Mutating a minibinder against an arthropod ATG5 domain

A tryptophan sits beside a histidine in one loop of the target, the UblA domain-containing autophagy protein ATG5 from Arthropoda. Together with a nearby tyrosine and phenylalanine, they form an aromatic patch next to a strand. All structures and binding effects described here came from computer prediction, not from experiments.

The target sequence: MANDREILREIWEGKLPVCFQLDPNEVSELQQPDPFFLMVPRLSYFPLVTDKVRKHFSRYVDSEKQEQDMWLECDGQPVKWHFPIGVVFDLYVGADIQLPWNITVHFDKFPESQIFRFSTKCVPTT

The starting binder, of 72 residues: NLSDKEAEDLIRNMARMYAKMNPGEDFLMVLELQDGSHFMLFFRYDKDGNPSMEVSKATKKEVDEALARLAQ

Here is the predicted structure of the unmutated complex.
């Protein structure tokens, strides 16, 4: 458990600590990339918070896969992006809560039969 | 595939969350679905600070024109 005062404050503010790690089978380099830790709001959605995660990991996969849609997996199950992060967390972790929430990042073989594919772009208008 | 209503609900919910994460920001959110359909949401604050959002289904051309206008 983290003893960082900032992390505890963010959990009290309704954020979840998530640890993202690239699927070892997709690493094109000799060394695994570092895990990417992120505090995400429970009420948010993965498309709104994972741009930095994609940027961190994409350079470690084969160049052909870098343009493919990133997807997330927890314990062998694809993570759905069209529900609030906290809802997905509660469904996958249930009563056996372990933090940080460990998520595997993939760029290969998007599971179209199990999760819905969409993309979101957001730009300021002023 | 999401129905138009489900897609509109999704982009509204995401926009509400984005607005909480970025208070005071006027923004355009674009949602592109697997079947190639697009939805645009304009989020704005009026002079009194009241938020509003307008959602519409759009063509790719309309989305591209909106994004190009904002990039000037």

Initially, the binder's first helix lay against target Y45, L48, H82 and F118, while its first strand paired with the target backbone from R117 to T125. Each round placed mutations on the current lead, the best design so far, and was compared with it.

Round 1 changed L to M at position 10, M to W at 21, E to H at 32 and L to I at 33. As a result, predicted affinity decreased. Binder M10 kept target F118 but lost Y45 and H82. W21 reached target K15 and P41 and hydrogen-bonded to the L43 backbone, apparently without making up the loss. The starting design remained the lead.

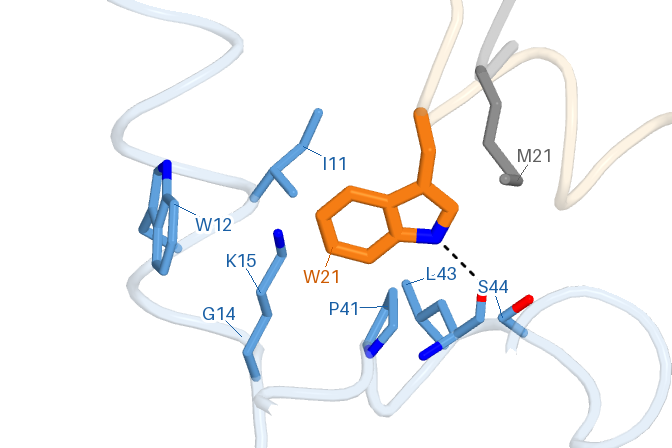
M to W at position 21 near target K15, P41 and L43, with the old side chain gray, the new one orange and target residues blue. Throughout, dashed lines are the polar contacts of just the one model drawn; a bond that most other predictions lack is treated as absent in the text.

Round 2 introduced M to Q at position 17 and L to Y at 33, and what we saw was tighter predicted binding. In the first helix, Q17 kept target L43 and S44 and added Y45; a polar amide may suit this partly polar loop. On the strand, Y33 gave up target F116 and only grazed R117 and F118. Neither mutation was tested alone, and both entered the current lead.

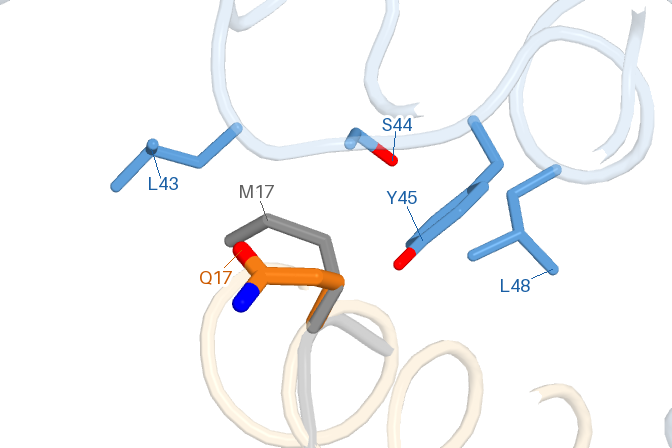
M to Q at position 17, with target L43, S44, Y45 and L48.

Following round 3, with L to H at position 10, M to F at 21, L to M at 67 and L to I at 70, modelled binding was greatly reduced. Binder H10 retained the leucine's partners and added a hydrogen bond to the target H82 backbone, while F21 met target P41. The contacts did not explain so large a drop, though burying polar histidine may have been costly. The lead stood.

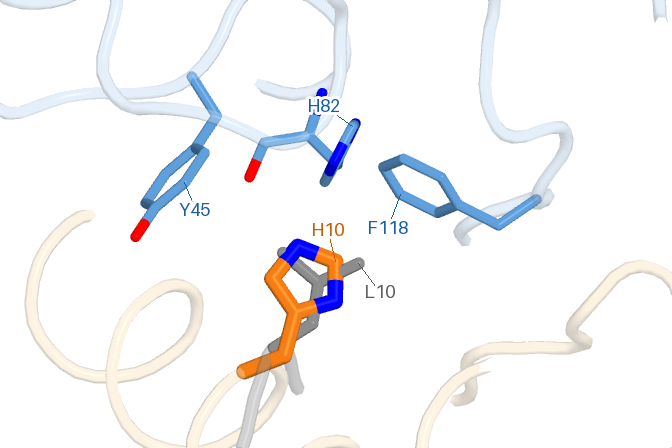
L to H at position 10, with target Y45, H82 and F118.

I'd call round 4, K to E at position 47 and L to F at 67, a predicted loser for binding the target. The binder's loop position 47 had no lasting contact either way, and F67, in the second helix, rested on target K121 and V123 as leucine had. With no explanation in the contacts, the pair was dropped.

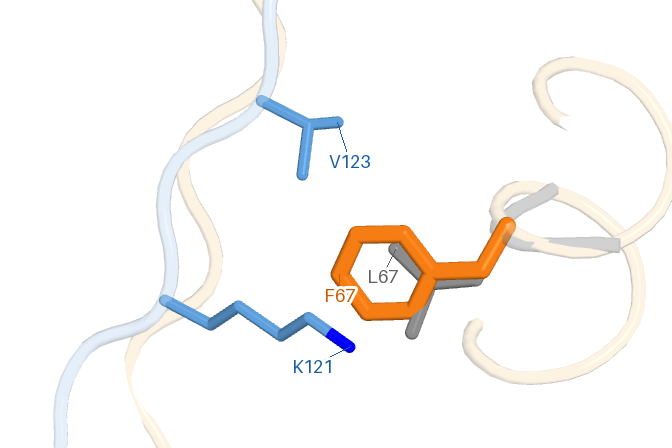
L to F at position 67, with target K121 and V123.

When round 5 made Y to F at position 18, E to Y at 25, M to G at 29 and L to Y at 31, binding was predicted to be far poorer. The complex could not be modelled reliably. Binder M29 had covered target T120 and C122, and L31 had met F118, so glycine and an added hydroxyl plausibly spoiled the strand's hydrophobic face. Nothing was kept.

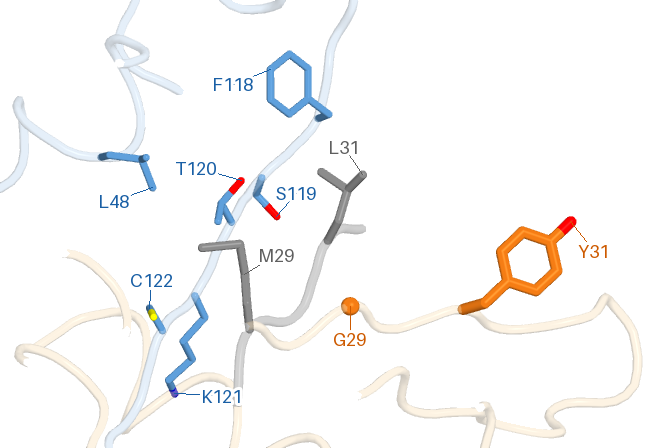
M to G at position 29 and L to Y at 31, laid onto the earlier pose near target F118, T120 and C122.

Here's my read on round 6, L to K at position 10, Q to H at 17, D to K at 26 and Y to G at 33: probably a large loss in predicted affinity. No dependable arrangement emerged. Lysine would have put a charge against target Y45, H82 and F118, and glycine may have loosened the binder's strand. The lead was unchanged.

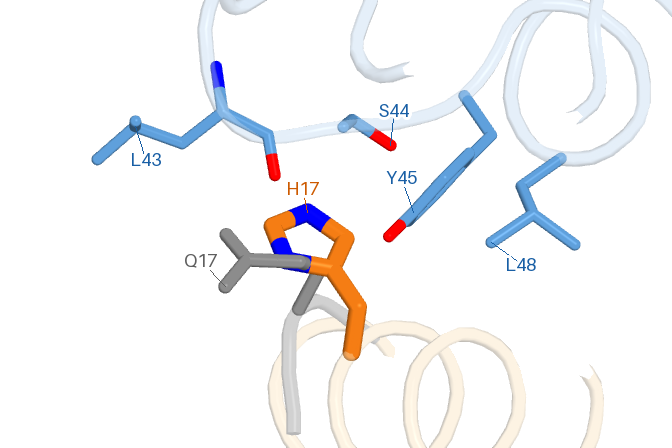
Q to H at position 17, with target L43, S44 and Y45.

Round 7 changed N to L at position 1, Q to N at 17, L to W at 28 and E to H at 32. As a result, computed affinity fell sharply. The strand slid by two residues: binder position 28 paired with target K121 instead of V123, and 32 with R117 instead of S119. Binder L10 also lost F118. The new pairing seemed to fit the helix less well, and the variant was discarded.

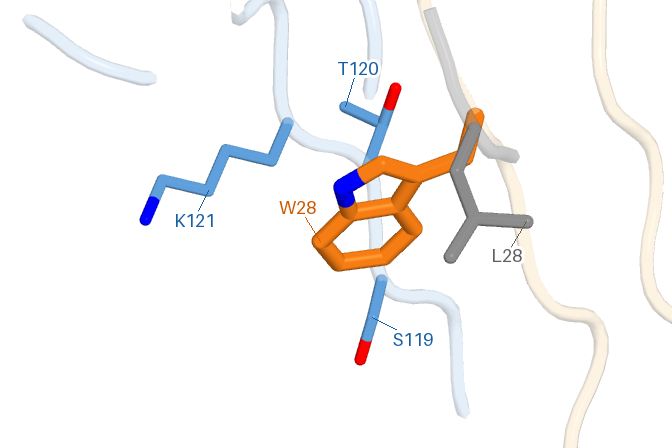
L to W at position 28, with the old binder laid onto the new pose beside target S119, T120 and K121.

Round 8 introduced L to I at position 10 and Y to D at 33, and we saw much looser modelled binding. Of the leucine's three target partners, I10 kept only H82, perhaps because isoleucine branches close to the backbone. D33 merely brushed target F116. The binder shifted, breaking the backbone pairing of its D26 with target T125. The lead stayed.

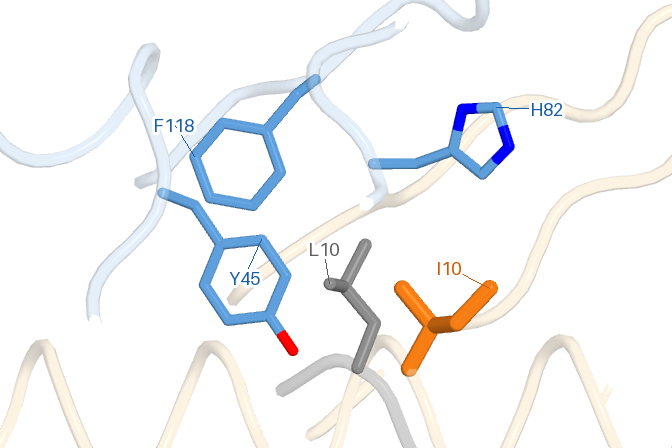
L to I at position 10, with target Y45, H82 and F118.

Following round 9, with M to F at position 14, E to V at 25, M to S at 29 and V to N at 30, predicted binding was strongly reduced. Binder F14 reached target W81 and F118, but L10 lost F118 and S29 left C122. The strand slipped again, pairing position 30 with target S119 instead of K121. These mutations were set aside.

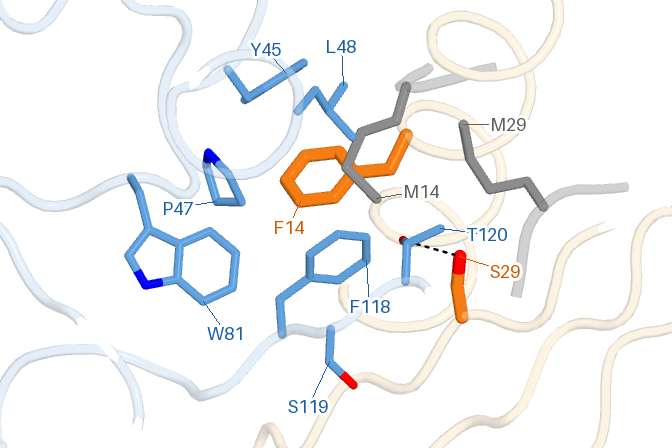
M to F at position 14 and M to S at 29, with target Y45, W81, F118 and T120.

I'd call round 10, F to K at position 27 and M to V at 29, a heavy loser for predicted binding. The binder could not be placed with confidence. Both original strand residues had touched target C122, so a charged lysine and a shorter valine may have stripped its hydrophobic cover. Neither was retained.

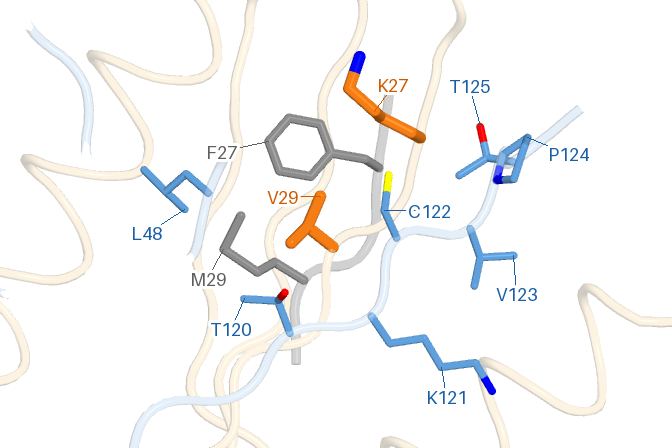
F to K at position 27 and M to V at 29, with target T120, C122 and V123.

When round 11 made L to I at position 2, L to F at 10, N to K at 13 and E to S at 32, binding was predicted to be better. Binder F10 kept target Y45, H82 and F118 and added W81, suggesting that a flat, nonpolar ring filled this patch well. I2 still touched target F116, K13 lay on Y45, and S32 kept the backbone bond to S119. Binder Y33 gained a hydrogen bond to H82 and packing against F118. All four mutations joined the current lead, sharing the credit.

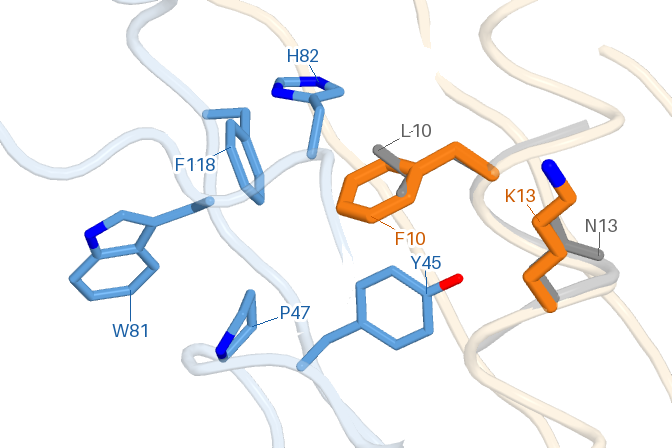
L to F at position 10 and N to K at 13, with target Y45, W81, H82 and F118.

Here's my read on round 12, F to Y at position 10, K to E at 13, M to Y at 21 and E to Y at 25: probably a steep loss in computed affinity. Binder Y10 hydrogen-bonded to the target W81 backbone but stopped packing against W81 and F118, as though its hydroxyl had displaced the ring. Y21 traded target L48 for P41, and binder Q34 lost its backbone bond to R117. The lead held.

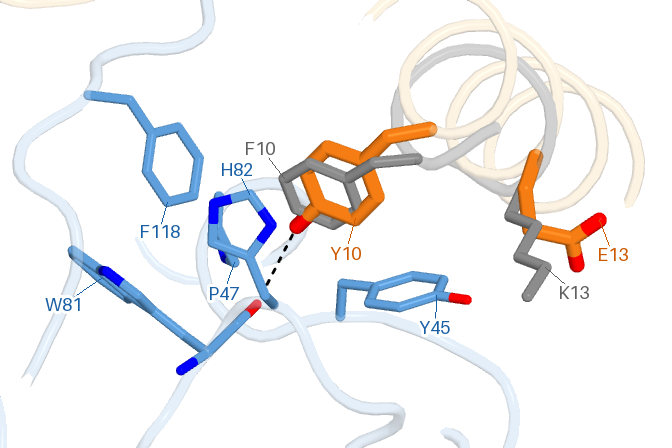
F to Y at position 10 and K to E at 13, with target Y45, W81, H82 and F118.

Round 13 changed N to S at position 1, F to I at 10, I to L at 11 and Q to E at 34. As a result, predicted affinity decreased greatly. Binder I10 exchanged the whole aromatic patch for target F116. E34 formed a salt bridge with target R117 but also approached acidic D69 and E112, where repulsion may have offset it. None carried forward.

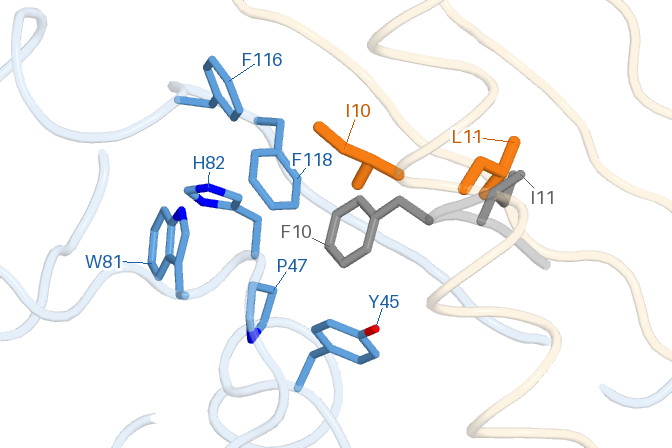
F to I at position 10 and I to L at 11, with target W81, H82, F116 and F118.

Round 14 introduced F to M at position 10, V to I at 30, L to P at 31 and S to G at 32, and we saw far looser predicted binding. No trustworthy complex resulted. Proline and glycine both favor strands poorly, and probably disrupted the stretch that had paired with target S119 and K121. The lead remained.

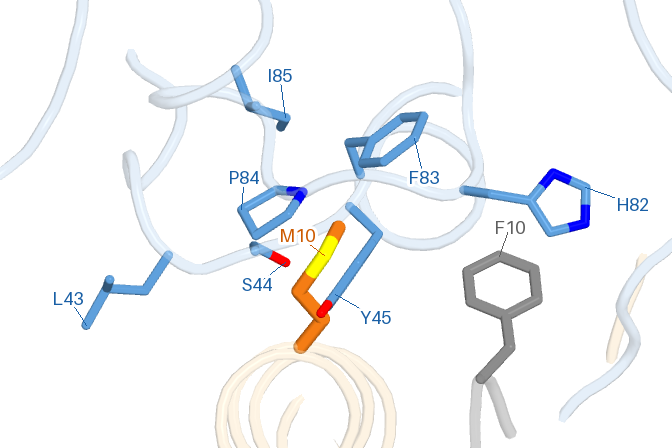
F to M at position 10, laid onto the earlier pose with target Y45, H82 and F83.

Following round 15, with I to L at position 2, D to K at 26, F to S at 27 and V to P at 30, modelled binding was severely reduced. The binder's placement was again uncertain. Its V30 had paired with target K121, and proline, lacking an amide hydrogen, likely undermined that pairing. The variant was dropped.

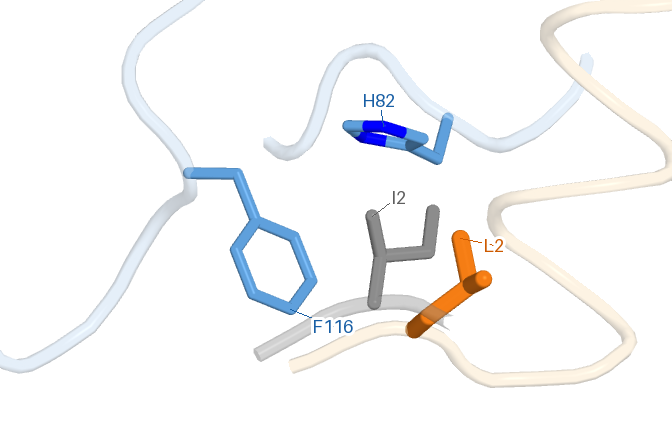
I to L at position 2, laid onto the earlier pose with target H82 and F116.

I'd call round 16, M to E at position 21 and L to F at 67, a loser for predicted binding. Binder M21 had rested on target L48, whereas E21 only skimmed P41, consistent with a charge avoiding a hydrophobic neighbor. F67 again met the same target residues as leucine. Neither mutation was kept.

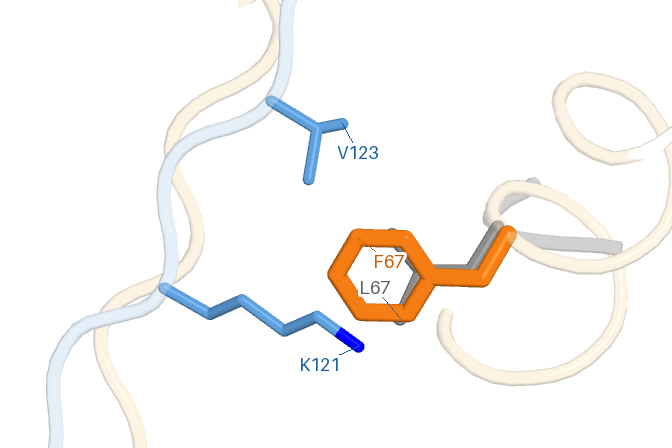
L to F at position 67, beside target K121 and V123.

When round 17 made M to V at position 21, D to V at 26, V to Y at 30 and Q to R at 34, binding was predicted to be much poorer. The strand slid, pairing binder V26 with target V123 instead of T125, and Y30 with S119 instead of K121. V21 lost target L48, R34 left R117, and binder F10 lost W81. The lead was retained.

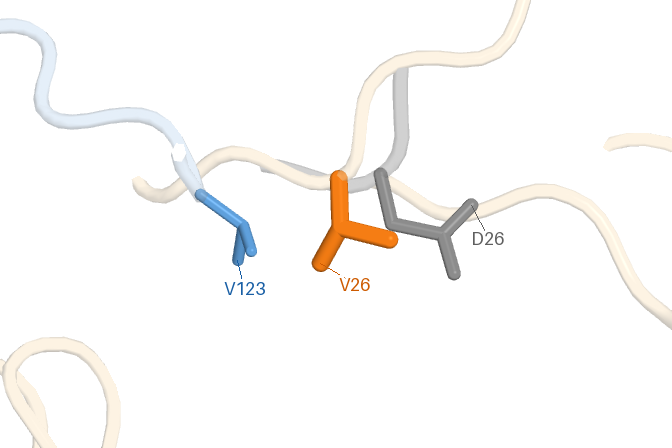
D to V at position 26, with the old binder laid onto the new pose beside target V123.

The best design overall came from round 11 and carried the mutations of rounds 2 and 11. It was predicted to bind far better than the start, with a confidently modelled interface.

Its sequence: NISDKEAEDFIRKMARQYAKMNPGEDFLMVLSYQDGSHFMLFFRYDKDGNPSMEVSKATKKEVDEALARLAQ

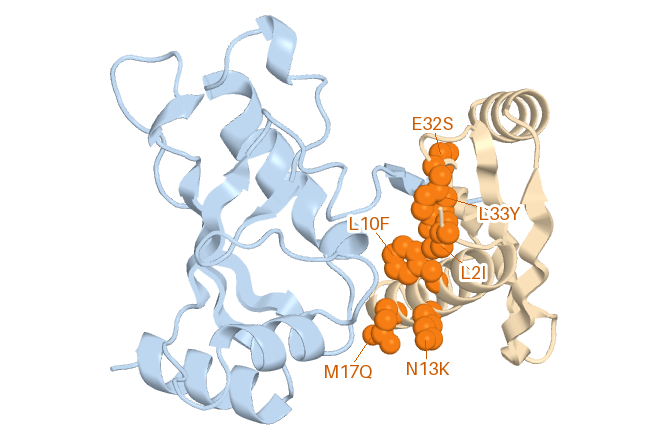
The final complex, with the target pale blue, the binder pale orange and side chains differing from the start as orange spheres.

Although mutations always came in groups, the predictions favored a recognizable pattern. In the binder's helix, they favored phenylalanine at 10 against target Y45, W81, H82 and F118, glutamine at 17 along L43 to Y45, and methionines at 14 and 21 against L48. In and around the strand, they favored backbone pairing of binder 26, 28, 30, 32 and 34 with target T125, V123, K121, S119 and R117, respectively. Between those bonds, the preferred side chains were methionine at 29 over T120 and C122, leucine at 31 on F118, and tyrosine at 33 beside H82.

The predictions disfavored variants with polar or beta-branched residues at binder position 10, shorter side chains at 29, phenylalanine at 67, or proline or glycine in the strand, along with every variant that slid the strand out of register.